# Designing a minibinder against a bacterial class I cytochrome c

The target was a bacterial class I cytochrome c.

Target sequence: MKRSAVWLVPWLLVGLIVGCGPTETANPPSSTPSSNKPVVVNIAAGRALFQHVCAYCHGSQGQGGVRMGAPALWGPSGVIKGSSYDNQAALAGFIQQYMPLEAVNGVNPGSLTTSQANNVAAYILQQNK

Starting minibinder: MIEELKEMVKKVRTKRQMRMLMWFLLMLMMQMPPNGQGSGEEKEFRRELEELFRQLRRMLQQQ

Modelled complex:
Amino acid sequence: MKRSAVWLVPWLLVGLIVGCGPTETANPPSSTPSSNKPVVVNIAAGRALFQHVCAYCHGSQGQGGVRMGAPALWGPSGVIKGSSYDNQAALAGFIQQYMPLEAVNGVNPGSLTTSQANNVAAYILQQNK
Amino acid sequence: MIEELKEMVKKVRTKRQMRMLMWFLLMLMMQMPPNGQGSGEEKEFRRELEELFRQLRRMLQQQ
């Protein structure tokens, strides 16, 4: 016989929780707009954050080269335009996951909120128009 | 290409080299489909790039 009978179901439930957990809805109330299409952005806030943090490496004109290796974000040598990240969702996600490269003006890597990353991304995309 | 990048990570000694390699890895990832897209091979390569990036970030913080 075997007795792990009570067990055989658990793996099946991995994807199907019967409401027995503290399964919140989406979770953190973090600010979020829907993840669908409408993303509310504040470009002025994005510009301010860019100048406060991102410009340390990318330059206040997005020209790159301020710290070794940082690419241009717009202009003749900009790497965003035409890339797979030349869109709001992809660019914001990239920024939130990877930027800043190191702590800048009290902003640590990975610490930007979704709203902040969206605002900065919108600013950068506007510069690439 | 991943093997060459792993060798470069082993050889970096200065913060300047670490930052340059980190930017290079990010540029490679930008030429690939965003996370969650792409073939299984592309997803694995991206994952390996991300691991190297995080290793370099940790090394940079120790300097």
């Amino acid at each position: 016989m075997k007795r792990s009978a009570v067990w055989l179901v658990p793996w099946l439930l991995v994807g199907l929780i019967v409401g027995c957990g503290p399964t919140e809805t989406a979770n953190p109330p973090s600010s979020t707009p829907s993840s669908n299409k409408p993303v509310v952005v504040n470009i002025a806030a994005g510009r301010a954050l860019f100048q406060h943090v991102c410009a340390y490496c990318h330059g206040s004109q997005g020209q790159g080269g301020v710290r070794m290796g940082a690419p241009a974000l717009w202009g003749p040598s900009g790497v965003i335009k035409g890339s797979s990240y030349d869109n709001q969702a992809a660019l914001a996600g990239f920024i939130q996951q990877y930027m800043p490269l190191e702590a800048v003006n009290g902003v640590n890597p990975g610490s930007l909120t979704t709203s902040q990353a969206n605002n900065v991304a919108a600013y950068i995309l506007q510069q690439n128009k | 290409m991943i093997e060459e990048l792993k060798e470069m990570v082993k050889k970096v000694r200065t913060k300047r080299q670490m930052r340059m390699l980190m930017w290079f890895l990010l540029m490679l990832m930008m030429q690939m489909p965003p996370n969650g897209q792409g073939s299984g091979e592309e997803k694995e390569f991206r994952r390996e790039l991300e691991e190297l990036f995080r290793q370099l970030r940790r090394m940079l913080q120790q300097q």

All structures and binding effects described here were computed, not measured, and they may be mistaken.

## Helix 2 and the loop after it

The first round tried Met30Ile + Met32Arg, which the model predicted would leave the interface about as strong as before. In the binder's helix 2, Met30 had rested against target Val79, Tyr85 and Phe94, and the shorter isoleucine kept the aromatic partners but not the valine. Loop position 32 only grazed target Ser84 and Tyr85 with either side chain, while binder Glu50 stopped packing against target Tyr98. The starting design was retained.

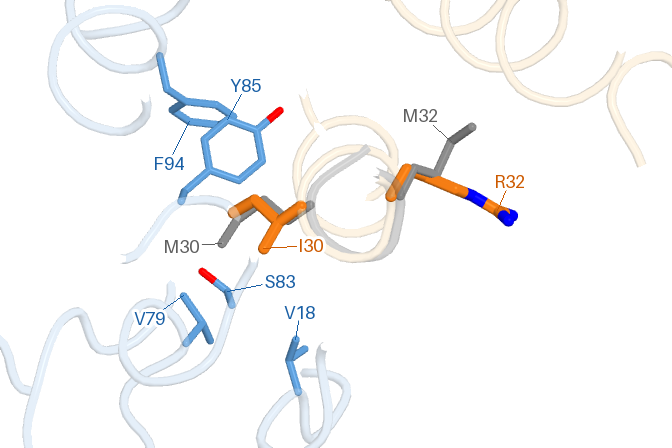
Met30Ile + Met32Arg near target Val79, Tyr85 and Phe94, with the old binder overlaid on the new pose, old side chains gray, new ones orange and target residues blue. Dashes in these pictures mark polar contacts in a single prediction; the text goes by what most predictions agree on, which may be fewer bonds.

With Arg19Ile + Trp23Phe + Met27Glu + Met30Ile introduced, the predicted affinity rose. Arg19 had formed a salt bridge with target Glu102 but also sat near the like charge of target Arg67. Isoleucine removed both interactions and lay against Met68 and Glu102. Phe23 filled much the same site as the tryptophan, among target His58, Met68 to Pro71, Met99 and Leu101, although it gave up contact with Cys57 and the hydrogen bond to the Met68 backbone.

Glu27 and Ile30 both lost target Val79. Nonpolar packing at 19 and 23 may have outweighed the polar bonds sacrificed, but no single substitution could be credited. All four were carried forward.

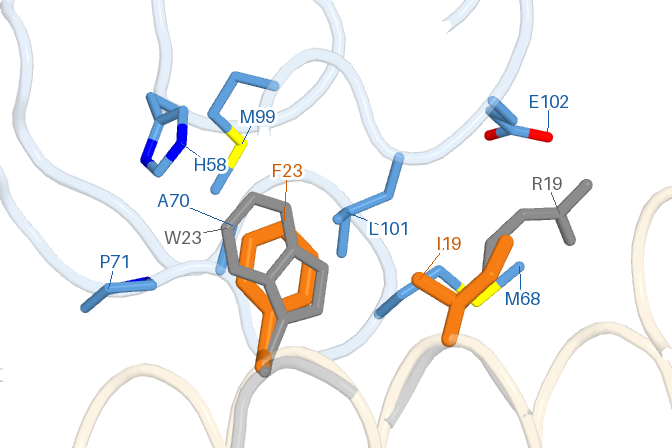
Trp23Phe and Arg19Ile, overlaid with the old binder, among target His58, Met68, Pro71, Met99, Leu101 and Glu102.

With Met20Arg + Gln31Ala in place, modelled binding was stronger than for the best design so far. Arg20 lay against target Met68 as the methionine had, presumably using the aliphatic part of its side chain, and position 31 had no persistent partner before or after. The binder settled a little differently, bringing Ile19 onto target Leu101 and Ile30 onto Val79, while Glu50 lost its hydrogen bond to Tyr98. The benefit may have come from this reseating. Both substitutions were kept.

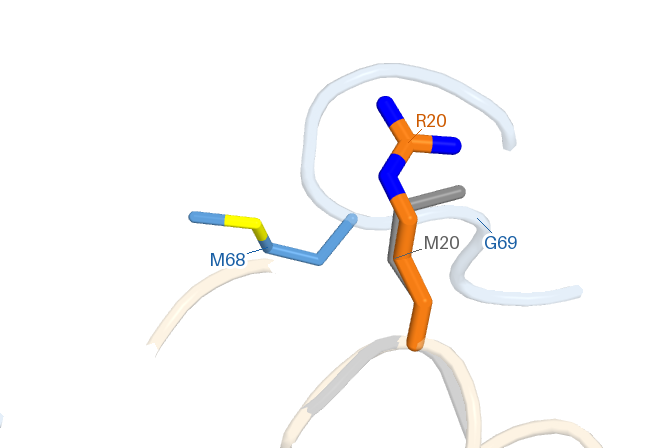
Met20Arg beside target Met68 and Gly69, with the old binder superposed on the new pose.

## The Ser84 loop, Tyr98 and the Pro71 pocket

Predicted binding improved after Pro34Ile + Phe53Met. The binder's Pro34 had by then only brushed target Ser84, whereas isoleucine packed against Ser84 and Tyr85 and made a backbone hydrogen bond to the serine. Replacing proline frees an amide NH and loosens the backbone, either of which could have helped. In helix 3, Met53 kept target Tyr98 but let go of Leu101, while binder Leu26 gained Leu101 and Met29 gained Tyr98. The pair was carried forward, its separate contributions unresolved.

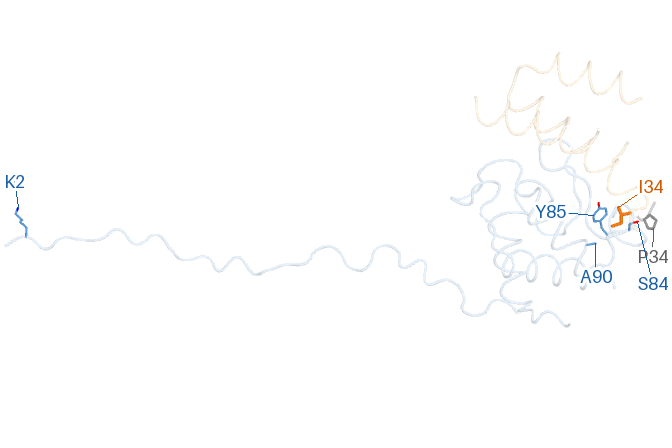
Pro34Ile with target Ser84, Tyr85 and Ala90.

The model predicted that Phe23His + Glu27Asp + Pro33Ile + Arg46Ile would greatly weaken the interface. It could not place this variant reliably, so only the old contacts offered clues. Phe23 had occupied the largely nonpolar pocket around target Pro71 and Met99, where a polar imidazole might fit poorly, and isoleucine could not reproduce the hydrogen bond from Arg46 to target Tyr85. Glu27 and Pro33 had made only glancing contacts. The set was discarded.

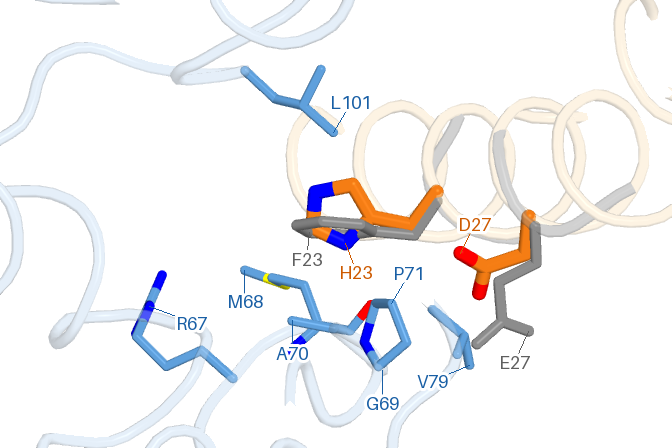
Phe23His and Glu27Asp, laid onto the earlier pose near target Met68, Pro71, Val79 and Leu101.

With Leu26Met + Glu50Asp introduced, the computed affinity fell sharply. Met26 kept the leucine's partners, target Phe94, Tyr98 and Leu101, and added Met99. Asp50 hydrogen-bonded to Tyr98, which the glutamate had hardly reached. These apparent gains did not explain the result, though a flexible methionine may have filled the site less well than a branched leucine. Neither substitution was kept.

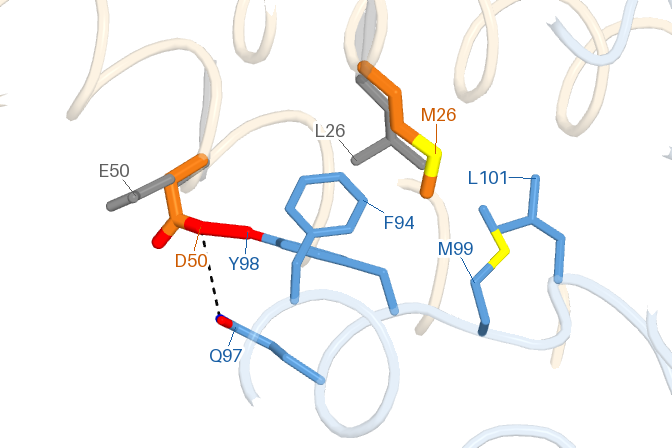
Leu26Met and Glu50Asp with target Phe94, Gln97, Tyr98, Met99 and Leu101.

## The margins near Leu101 and Val79

With Lys15Ser + Leu60Phe in place, binding was predicted to be much weaker than for the best design so far. Binder position 15 had no lasting target contact in either form. Leu60, near the end of helix 3, had lightly touched target Leu101, and phenylalanine did not. That seemed too little to explain so large a loss, and an effect on the binder's own helices was possible. The pair was dropped.

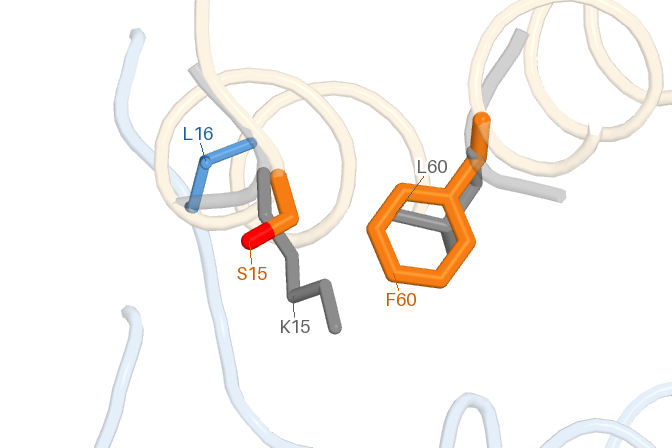
Lys15Ser and Leu60Phe, overlaid with the old binder, with target Leu16 drawn.

Modelled binding deteriorated severely after Glu27Asp alone. The binder's glutamate had skimmed target Pro71 and Val79, while aspartate pressed against Pro71 only. The shorter side chain may have held its charge too close to this nonpolar surface, and aspartate is also a poorer helix former. This substitution might by itself have accounted for the loss in the earlier Phe23His combination. Glu27 stayed.

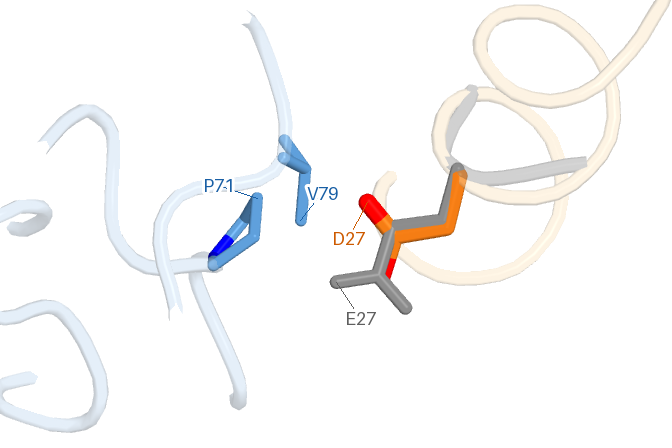
Glu27Asp beside target Pro71 and Val79.

According to the model, Leu60Met greatly weakened the interface. Like phenylalanine before it, methionine at binder position 60 lost the faint contact with target Leu101. Here the effect could be assigned to that position alone, although the contacts still did not account for its size. Leucine may have helped to hold the binder's helices in register, and it was retained.

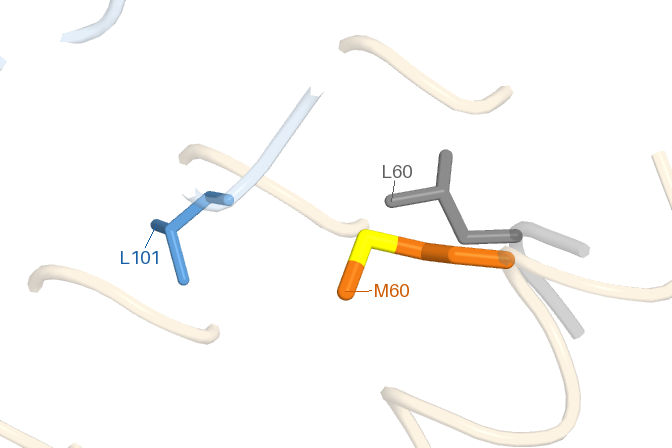
Leu60Met with target Leu101.

With Glu27Val + Pro33Gln introduced, the predicted affinity fell. Val27 sat against target Pro71, and Gln33 packed on target Ser84 and Tyr85 with a backbone hydrogen bond to the serine. Meanwhile, binder Met32 lost its own backbone bond to Ser84, Ile34 lost its packing on that residue, and Leu26 came off Leu101. The loop seemed to have traded existing contacts for new ones, although valine's low helix propensity could also have contributed. The pair was not adopted.

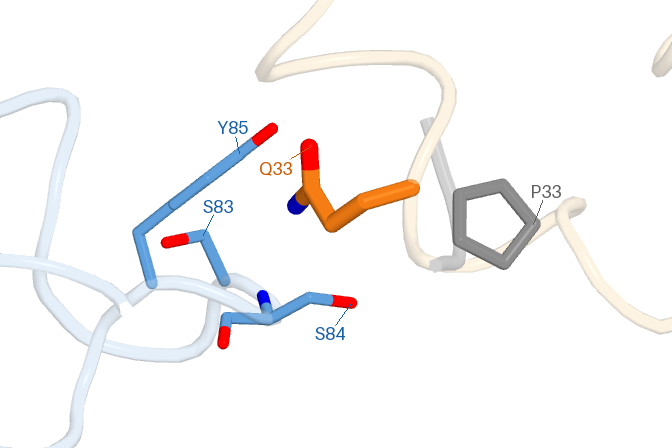
Pro33Gln beside target Ser83, Ser84 and Tyr85.

## The face from Tyr98 to Met68

With Met29Leu in place, computed binding was about the same as for the best design so far. The binder moved somewhat, but leucine rested on target Tyr98 just as methionine had, suggesting that either nonpolar side chain could cover the ring. Met29 was left in place.

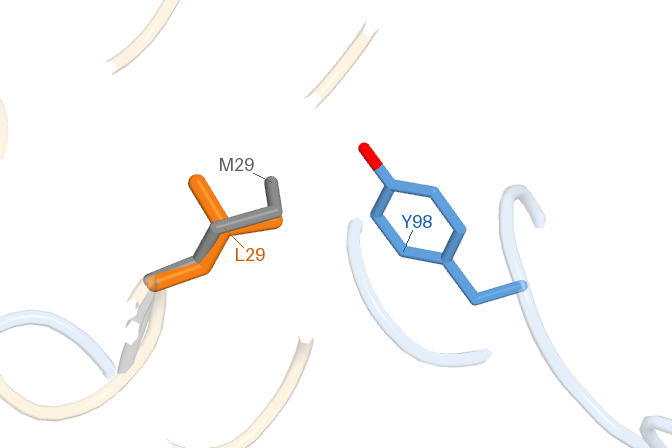
Met29Leu against target Tyr98, with the old binder superposed on the new pose.

Predicted binding deteriorated greatly after Met29Arg + Pro33Tyr, and the binder adopted a different pose. Arg29 left target Tyr98 for Met68, packing against it and hydrogen-bonding to its backbone. Tyr33 grazed target Leu101 and Glu102, far from the proline's former neighbor, Ser84. A charge at 29 or a bulky ring at 33 may have disfavored the original arrangement, and both were discarded.

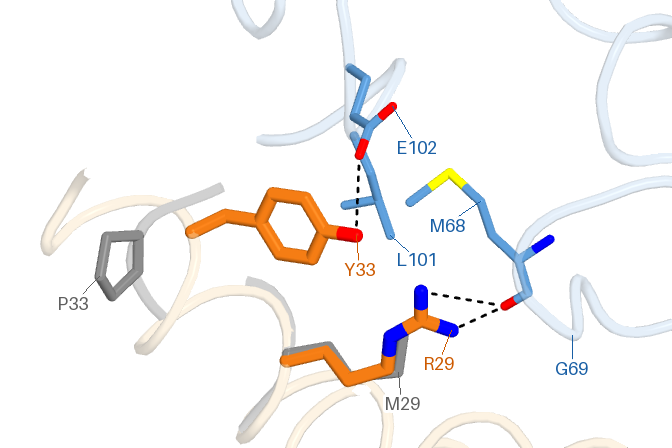
Met29Arg and Pro33Tyr, overlaid with the old binder, near target Met68, Gly69, Leu101 and Glu102.

The model indicated that Met22Val + Glu27Trp greatly weakened the interface, and it found no dependable placement for the binder. Met22 had packed against target Leu101, which a short valine might not reach. Tryptophan may also have been too large for the spot beside target Pro71 and Val79. With no trustworthy structure, these remained conjectures, and neither substitution was kept.

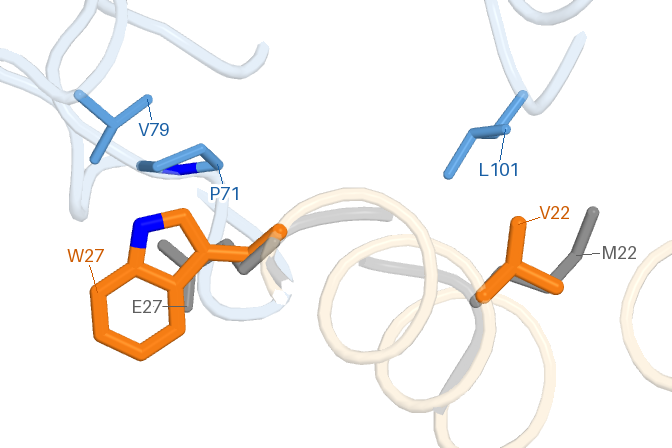
Glu27Trp and Met22Val, laid onto the earlier pose near target Pro71, Val79 and Leu101.

With Met22Gln + Phe23Leu + Leu26Gly + Glu27Tyr introduced, the predicted affinity dropped steeply, and again the pose was uncertain. The set made binder position 22 polar, removed the ring from the pocket at 23, and deleted the side chain that had covered target Phe94, Tyr98 and Leu101 from 26. It also put another large aromatic at 27. Lost nonpolar packing and a helix destabilized by glycine were both plausible causes. The set was rejected.

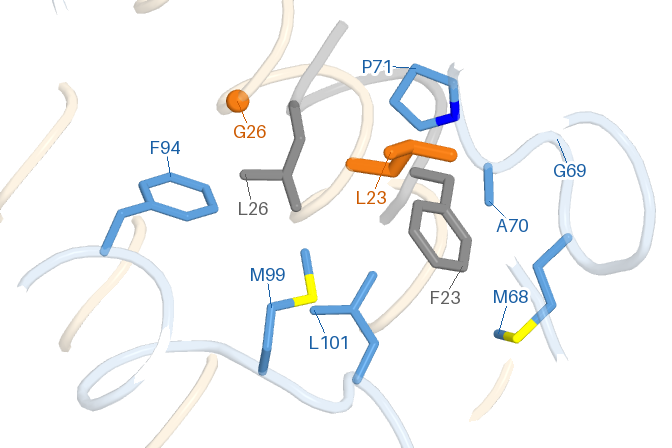
Phe23Leu and Leu26Gly with target Met68, Pro71, Phe94, Met99 and Leu101.

## Around the end of helix 2

With Met32Leu in place, binding was predicted to be stronger than for the best design so far. This binder loop residue hydrogen-bonded to target Ser84 through its backbone both before and after, so the contacts did not explain the gain. Leucine may have steadied the loop in a suitable conformation. It was carried forward.

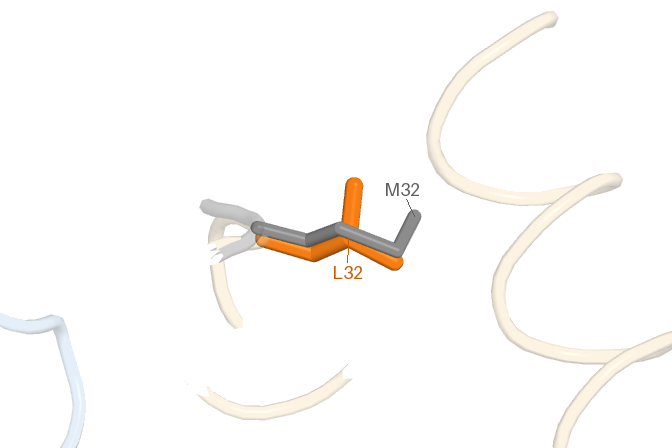
Met32Leu, with no target residue close enough to be drawn.

Computed binding improved after Leu28Asn. Neither side chain made a sustained contact with the target, and the only interface change noted was that binder Arg57 lost its hydrogen bond to the backbone of target Tyr98. Any benefit was presumably indirect, perhaps from replacing a nonpolar side chain that the interface did not use. Asn28 was kept.

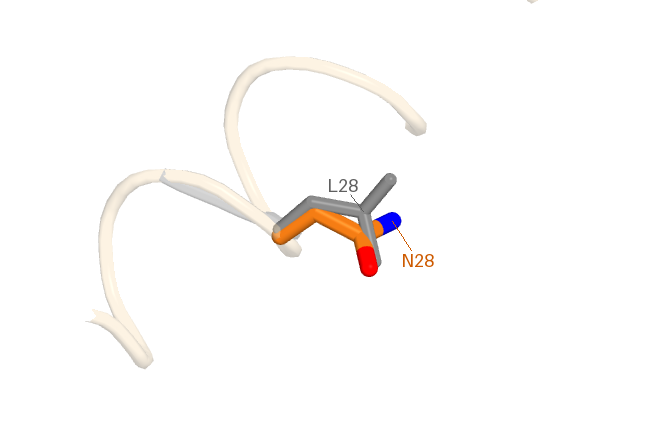
Leu28Asn, with no target residue near enough to be shown.

## What this target wants from a binder

The best design overall carried Arg19Ile + Met20Arg + Trp23Phe + Met27Glu + Leu28Asn + Met30Ile + Gln31Ala + Met32Leu + Pro34Ile + Phe53Met. Its interface was modelled with confidence, and its predicted binding was far better than that of the starting design.

Final sequence: MIEELKEMVKKVRTKRQMIRLMFFLLENMIALPINGQGSGEEKEFRRELEELMRQLRRMLQQQ

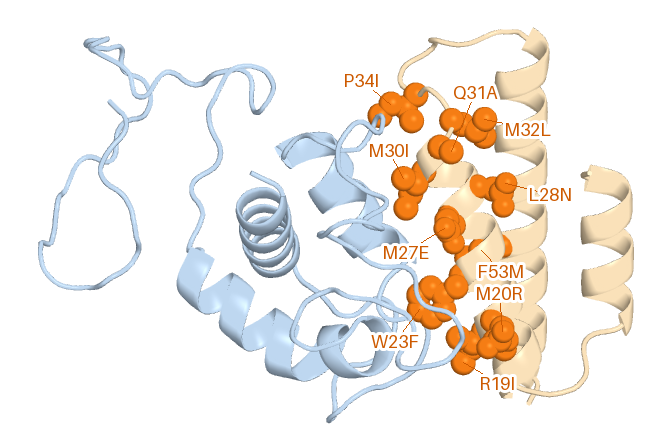
The whole final complex, with the target pale blue, the binder pale orange and side chains that differ from the start as orange spheres.

The predictions favored a mostly nonpolar face on the binder's helix 2. Phe23 sat at its center, against target Cys57, Met68 to Pro71, Met99 and Leu101. Ile19 and Met22 covered target Leu101, Leu26 spanned Phe94, Tyr98 and Leu101, and Ile30 met Val79, Tyr85 and Phe94. Methionine or leucine served at 29 against Tyr98, while the long side chains of Arg16 and Arg20 lay on Met68.

Around this core, the favored design had Glu27 beside target Val79 and a loop of Leu32, Pro33 and Ile34 that engaged Ser84 and Tyr85, including a backbone hydrogen bond to the serine. From helix 3, Arg46 hydrogen-bonded to target Tyr85, Met53 and Arg57 packed on Tyr98, and Arg57 also bonded to the Gln97 backbone.

The clearest things to avoid were aspartate at binder position 27 and methionine at 60, each predicted to be very costly alone. The predictions also disfavored large aromatics at 27, arginine at 29 and replacements of Met22, Phe23, Leu26 or Pro33, though only in combinations. Extra contacts did not ensure better predicted binding, and positions with little or no side-chain contact with the target, such as 28, 32 and 60, still mattered.